Designing a minibinder against a Rhizobium UTRA domain

Target sequence: SLKVQGFDATMRIVELTAIDTPSAFIPLFGKKCALLERLHVVNDEPIALGRSFLPAFMAELEREIAEQQPTYALLKDKAGADIVSAEIAIGARPGPPRVTSLIGTAESAVLLVLERSSYFETGACAEKSEFFIRPERYQFVLGSRMPDR

Starting binder, 72 residues: MEEELTVEELIRLLERRRDELPDLAFEFAHDIAAESGEDIEYLSVPIRVDEEENRIKITIEFSTSSRKEEEE

In silico complex, binder last:
């Protein structure tokens, strides 16, 4: 299926768990949130790592379901609510050691970083996500395949 | 091996192709609307460059409707 990433990549769960919410995100999610980390893989090659901080109830997702759907679909299934806005920031910076290790790039390799914050119609935060992407896969963030455009 | 891009080089690459960035926002909103079986009623995608943080920021605001498309 088509996603913000624009690939027919498969996903492998790296982490899906409840955590104590980082202090910066407590106003958004309360004291507990869910951490979902997924490795995006094309032909057995990791090309990106997604890290999503989500409402706490998302920690109860079954891993099999989380491996098959984009974050907004998972949120719809569990919350029954629609996302109506987002802010996306696209930049580049050296990858943290954990990220470069998981993706298989050189230590401190520069990665594309797409940050996304999404919001439900109530104004509540639906996600705070980071996507670390191999630079040679920059087309992944450009969305060049608009169907009727 | 020096197959690495600097931060600056990568941002310049994205800036050269920034006319393609609205496609990202449109795909995001369209996929969400499709997941709910709805049509996009409104879509606004302001784009700006944050020079201090060397980032391209895209704000996406949209609404969907499956019951408001009665106008003919």
């Amino acid at each position: 299926s088509l996603k913000v990433q624009g690939f027919d990549a498969t996903m492998r769960i790296v982490e899906l768990t409840a955590i104590d919410t980082p202090s910066a995100f407590i106003p958004l999610f309360g004291k507990k949130c869910a951490l979902l980390e997924r490795l995006h893989v094309v032909n057995d090659e990791p090309i990106a790592l997604g890290r999503s901080f989500l409402p706490a109830f998302m920690a109860e997702l079954e891993r099999e379901i989380a491996e098959q759907q984009p974050t907004y679909a998972l949120l719809k299934d569990k919350a029954g609510a629609d996302i109506v806005s987002a802010e996306i920031a696209i930049g580049a910076r050296p990858g943290p050691p954990r990220v470069t290790s998981l993706i298989g790039t050189a230590e401190s390799a520069v990665l594309l970083v797409l940050e996304r914050s999404s919001y439900f119609e109530t104004g509540a935060c639906a996600e705070k996500s980071e996507f670390f992407i191999r630079p040679e896969r920059y087309q992944f963030v450009l969305g060049s395949r608009m169907p009727d455009r | 091996m020096e197959e690495e891009l600097t931060v600056e080089e990568l941002i310049r690459l994205l800036e050269r192709r920034r006319d393609e960035l609205p496609d990202l926002a449109f795909e995001f909103a369209h996929d969400i609307a499709a997941e709910s079986g709805e049509d996009i009623e409104y879509l606004s995608v302001p784009i700006r460059v944050d020079e201090e943080e060397n980032r391209i920021k895209i704000t996406i605001e949209f609404s969907t409707s499956s019951r408001k498309e009665e106008e003919e």

The site on this UTRA domain-containing protein centered on an exposed strand, V84 to P94, flanked by helices carrying Y72 and L142. The binder's third strand paired with it through backbone hydrogen bonds, while the binder's first helix lay alongside. All structures were computed, and every statement about binding came from prediction rather than measurement.

Round one tried I60N, and the interface was predicted to become far weaker. The binder's I60 had made a backbone hydrogen bond to target A86 and packed against A86 and I88. With asparagine, no reliable pose emerged. A polar amide was probably a poor fit among these nonpolar side chains, and asparagine also favors strands less than isoleucine does.

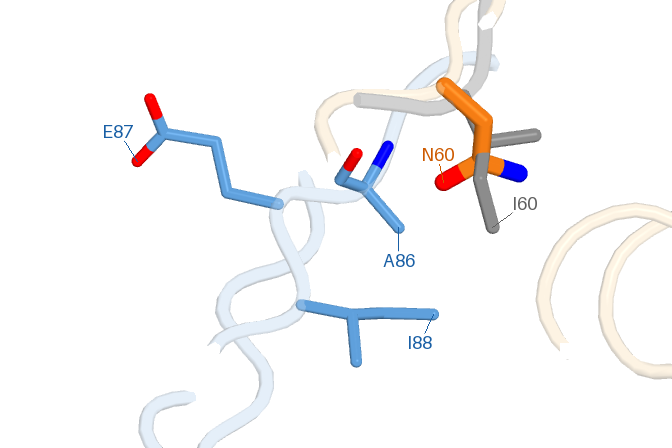
I60N near target A86, E87 and I88, with the old side chain gray, the new one orange and target residues blue. These views use one predicted model apiece and draw its polar contacts as dashes; a bond that most other predictions lack is treated as absent in the text.

Round two changed the binder by L10D, and a large impairment of predicted binding followed. L10, on the first helix, had rested against target A92, L112 and P135. The variant could not be placed with confidence, plausibly because burying a carboxylate in that greasy pocket meant shedding water with little compensation.

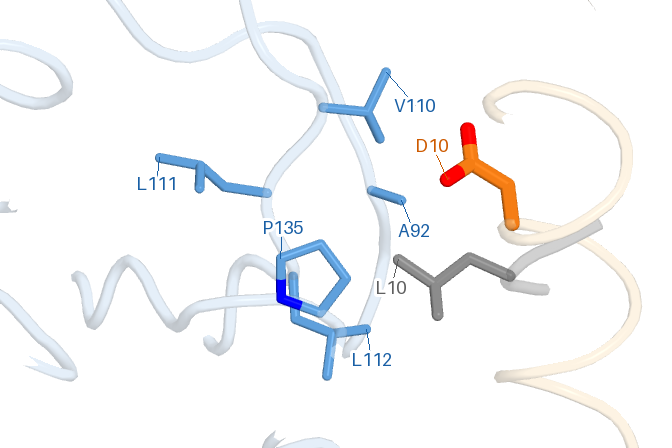
L10D laid onto the earlier design's pose, near target A92, L112 and P135.

In round three, I11F likely won on predicted binding against the starting design. I11 had packed on target G91, whereas phenylalanine only grazed A92. Elsewhere, binder V7 reached target P94, binder L21 reached I90, and binder N54 formed a backbone hydrogen bond with A92, although packing on target A89 and I88 was reduced. The benefit may therefore have come from a resettling of the binder more than from the ring's own contacts. I11F was carried forward.

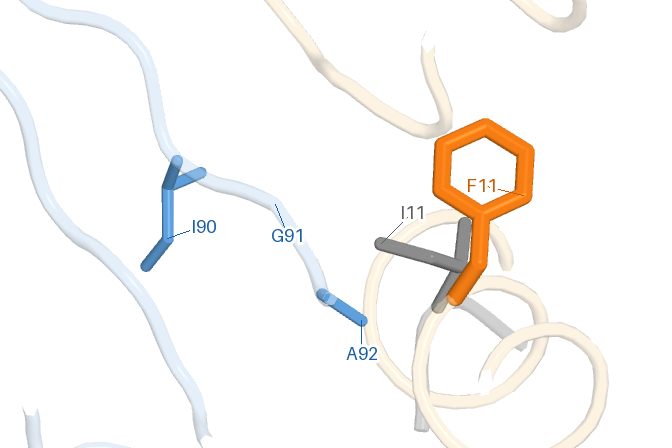
I11F beside target I90, G91 and A92.

Under I32V, in round four, the modelled interface became neither stronger nor weaker than in the best design so far. Farther along the helix, I32 had touched target Y72 and I83. The shorter valine kept only Y72, and binder S36 lost a hydrogen bond to target K76. Those contacts seemed dispensable here, but with no gain the mutation was dropped.

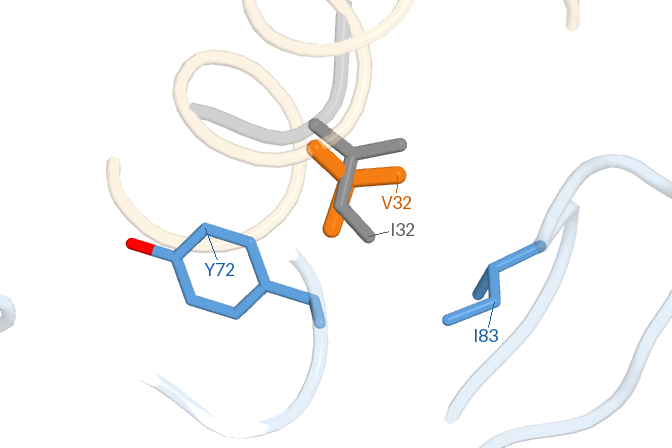
I32V with target Y72 and I83.

Round five introduced L24F, with no net effect on predicted binding. The helical L24 had only brushed target I88, I90 and L114. Phenylalanine packed properly on L114, but binder F28 lost contact with target Y72, and the binder's strand lost packing on S85. Gains and losses may have cancelled, and leucine stayed.

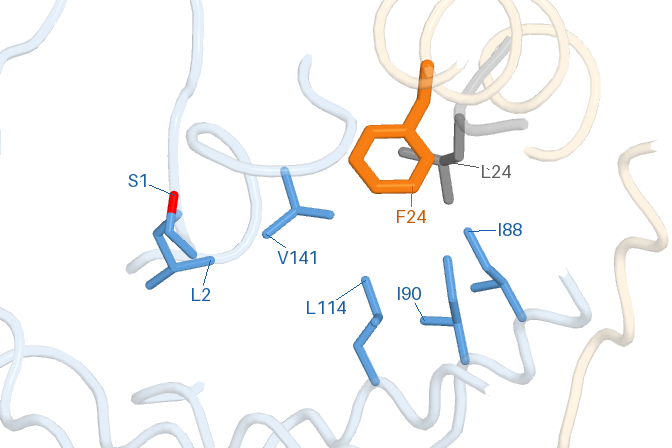
L24F among target I88, I90, L114 and V141.

In round six, L21F likely tied with the best design so far on computed binding. Both side chains packed from the helix onto target I90 and L142, suggesting that this patch accepted either an aliphatic or an aromatic group. A new hydrogen bond from binder D31 to target Y72 brought no evident advantage, and the mutation was not kept.

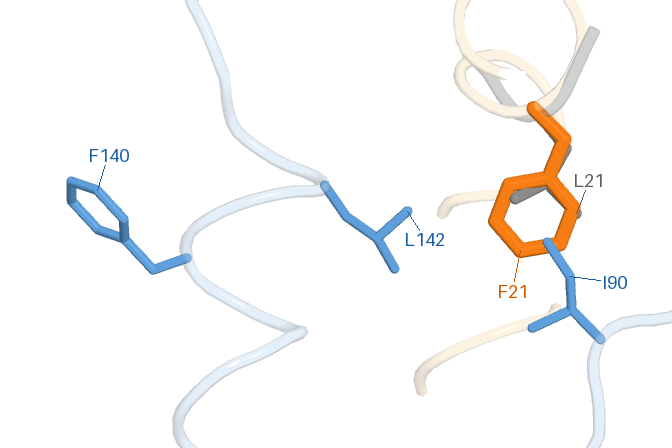
L21F next to target I90 and L142.

Under F28L, in round seven, the interface was predicted to weaken. The ring of F28 had extended from the helix to target Y72, A86, R116 and S118. Leucine kept Y72 and R116 and picked up I88, but lost A86 and S118. Hydrophobicity alone seemed insufficient, perhaps because a flat ring lay better against the tyrosine and arginine. Phenylalanine was retained.

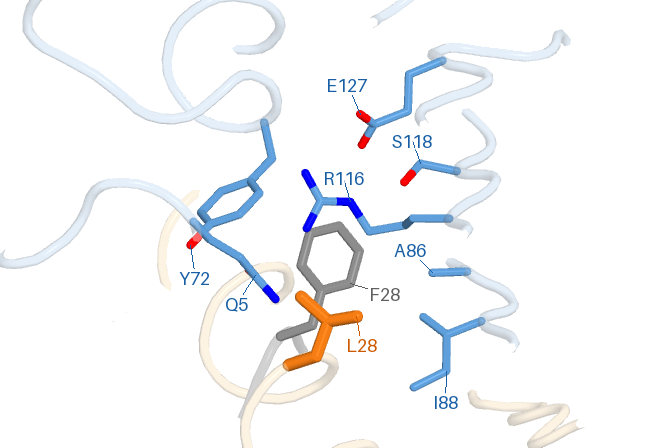
F28L amid target Y72, A86, I88, R116 and S118.

Round eight changed the same position by F28S, and predicted binding was again impaired. Serine gave up the ring's packing and barely reached target I88 and R116, while binder I60 lost its packing on A86. A small polar side chain probably left this hollow unfilled, and it too was discarded.

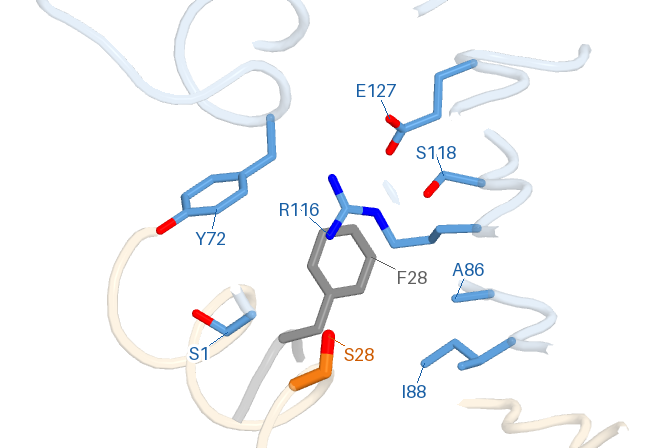
F28S amid target Y72, A86, I88 and R116.

In round nine, L5Q likely matched the best design so far in predicted binding. This residue lay in a loop just before the helix, and leucine and glutamine alike only skimmed target V110 and P135. Polarity apparently cost little at the rim of the interface. The mutation was not adopted.

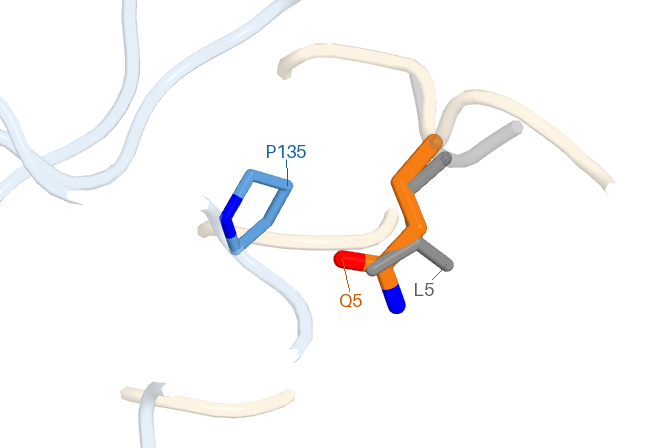
L5Q near target P135.

Under I32L, in round ten, the computed interface held about the same strength. Leucine preserved isoleucine's contacts with target Y72 and I83, though binder F62 slipped off I83 and S85. As with valine, a different aliphatic shape seemed acceptable in this design, and isoleucine remained.

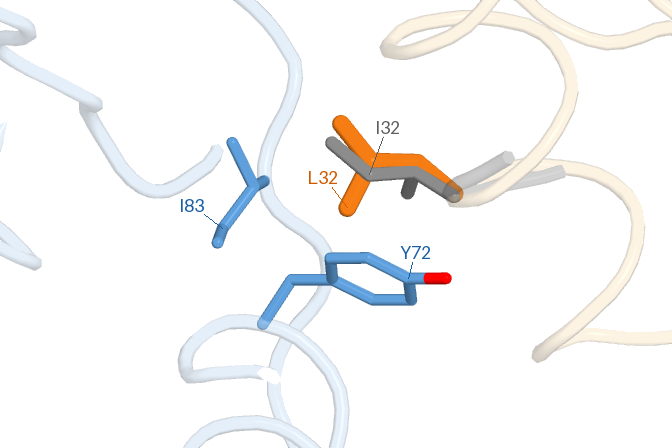
I32L with target Y72 and I83.

Round eleven brought E61D, which left predicted binding essentially unchanged. On the pairing strand, E61 had packed against target S85. Aspartate kept the charge but, being shorter, hardly touched V84 and S85. That packing probably contributed little, and the mutation was set aside.

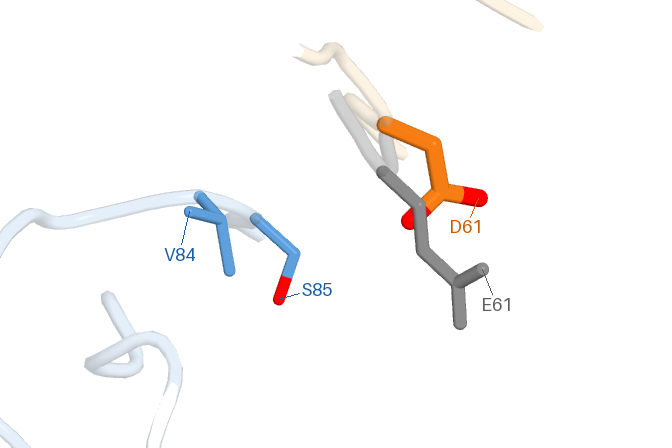
E61D beside target V84 and S85.

In round twelve, F28W likely beat the best design so far on predicted binding. Tryptophan kept phenylalanine's contacts with target Y72, A86 and R116, and exchanged S118 for I83. Binder S36 gained a hydrogen bond to target D82, while the backbone bond from binder N54 to A92 disappeared. Together with the leucine and serine results, this suggested that the hollow rewarded a broad aromatic surface. F28W was kept alongside I11F.

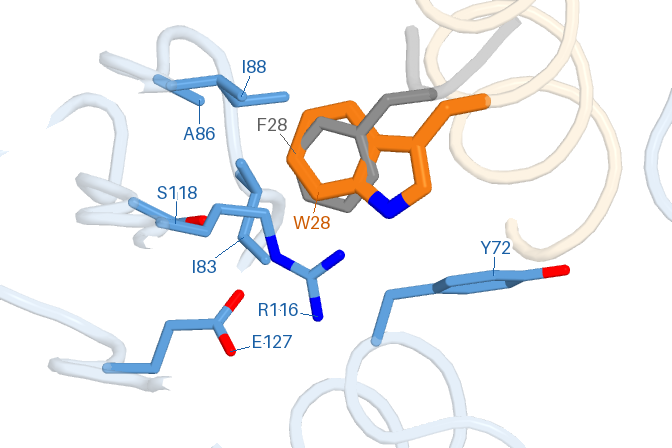
F28W amid target Y72, I83, A86, R116 and S118.

Under L21K, in round thirteen, the predicted interface became much weaker. Leucine had covered target I90 and L142, and the lysine variant yielded no trustworthy pose. Since phenylalanine had been tolerated, the likely problem was charge on a nonpolar patch rather than size. Leucine stayed.

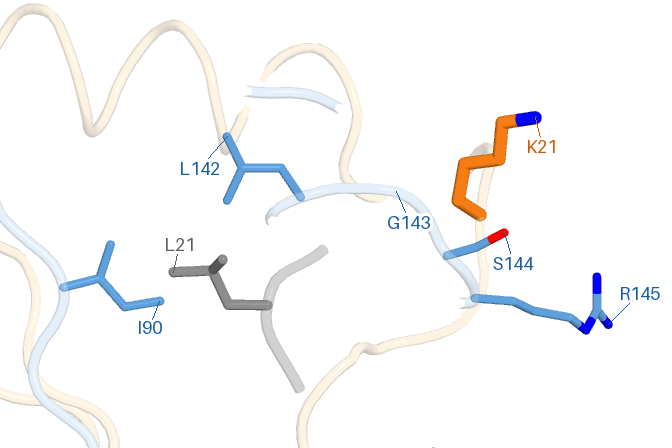
L21K laid onto the earlier design's pose, near target I90 and L142.

Round fourteen changed the helix by E27M, and modelled binding suffered. Glutamate and methionine each made only glancing contact with target R145, and binder E35 lost its packing on target K76. These contacts did not clearly explain the result, although removing a negative charge near arginine may have cost some attraction. The mutation was rejected.

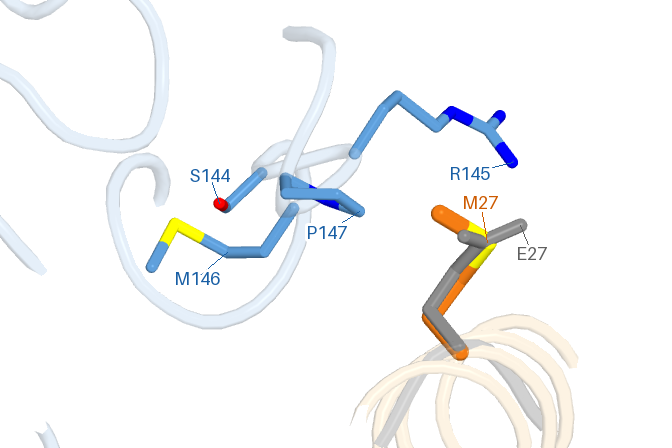
E27M near target R145 and M146.

In round fifteen, I32L, now made with W28 present, likely lost on predicted binding. Leucine still touched target Y72 and I83, but binder W28 lost Y72 and binder E35 lost A73. The same mutation had been neutral beside F28, so the larger ring, one helical turn away, may have left less room for a change of shape. I32 was retained.

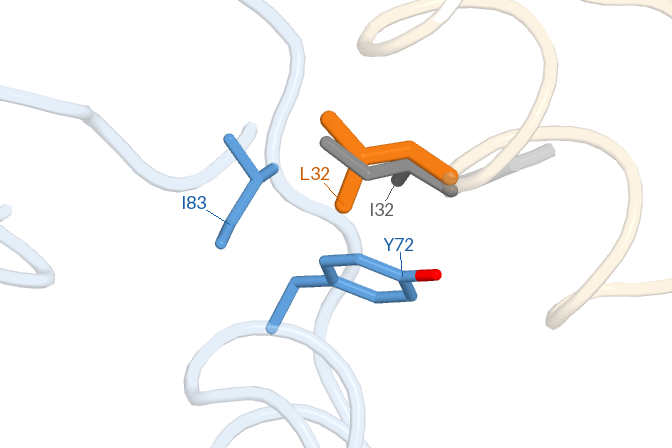
I32L beside target Y72 and I83.

Under I60V, in round sixteen, the interface was predicted to strengthen. Valine kept the backbone hydrogen bond and packing with target A86 but no longer touched I88. Contacts elsewhere with target K76 and I88 were also lost, so the contacts did not account for the gain. Unlike asparagine, valine preserved a nonpolar, beta-branched side chain suited to a strand, and its smaller size may have eased the fit. It was kept.

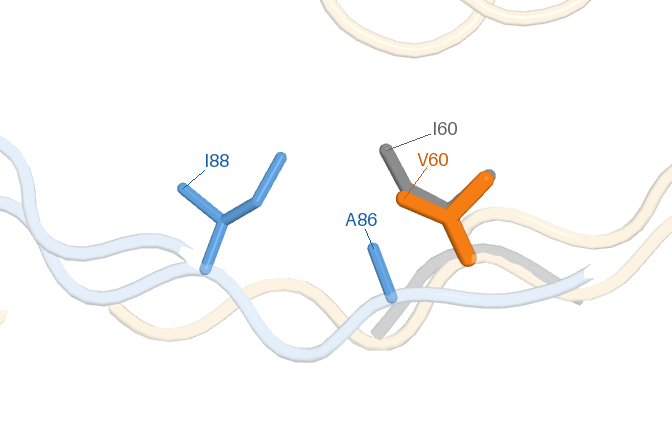
I60V with target A86 and I88.

The best design overall combined I11F, F28W and I60V. It had a confidently modelled interface and was predicted to bind far better than the starting design.

Final sequence: MEEELTVEELFRLLERRRDELPDLAFEWAHDIAAESGEDIEYLSVPIRVDEEENRIKITVEFSTSSRKEEEE

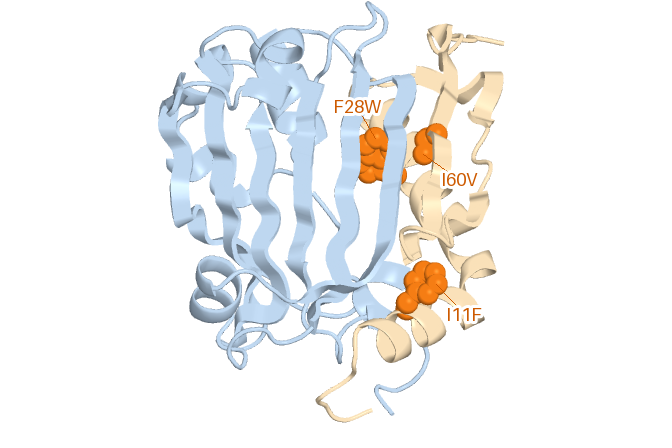
The whole final complex, with the target pale blue, the binder pale orange and side chains that differ from the start as orange spheres.

For this target, the predictions favored a strand paired through binder positions 56, 58, 60 and 62 with target I90, I88, A86 and V84, with a nonpolar, beta-branched residue at 60, preferably valine. On the helix, they favored leucine at 10 against target A92, L112 and P135, leucine or phenylalanine at 21 against I90 and L142, and a large aromatic at 28, best of all tryptophan, against Y72, I83, A86 and R116. Phenylalanine was preferred at 11, glutamate at 27, and isoleucine at 32 once W28 was present, while 5, 24 and 61 tolerated the changes tried. The predictions argued against shrinking the side chain at 28 and, most strongly, against charge at 10 or 21 or a polar amide at 60.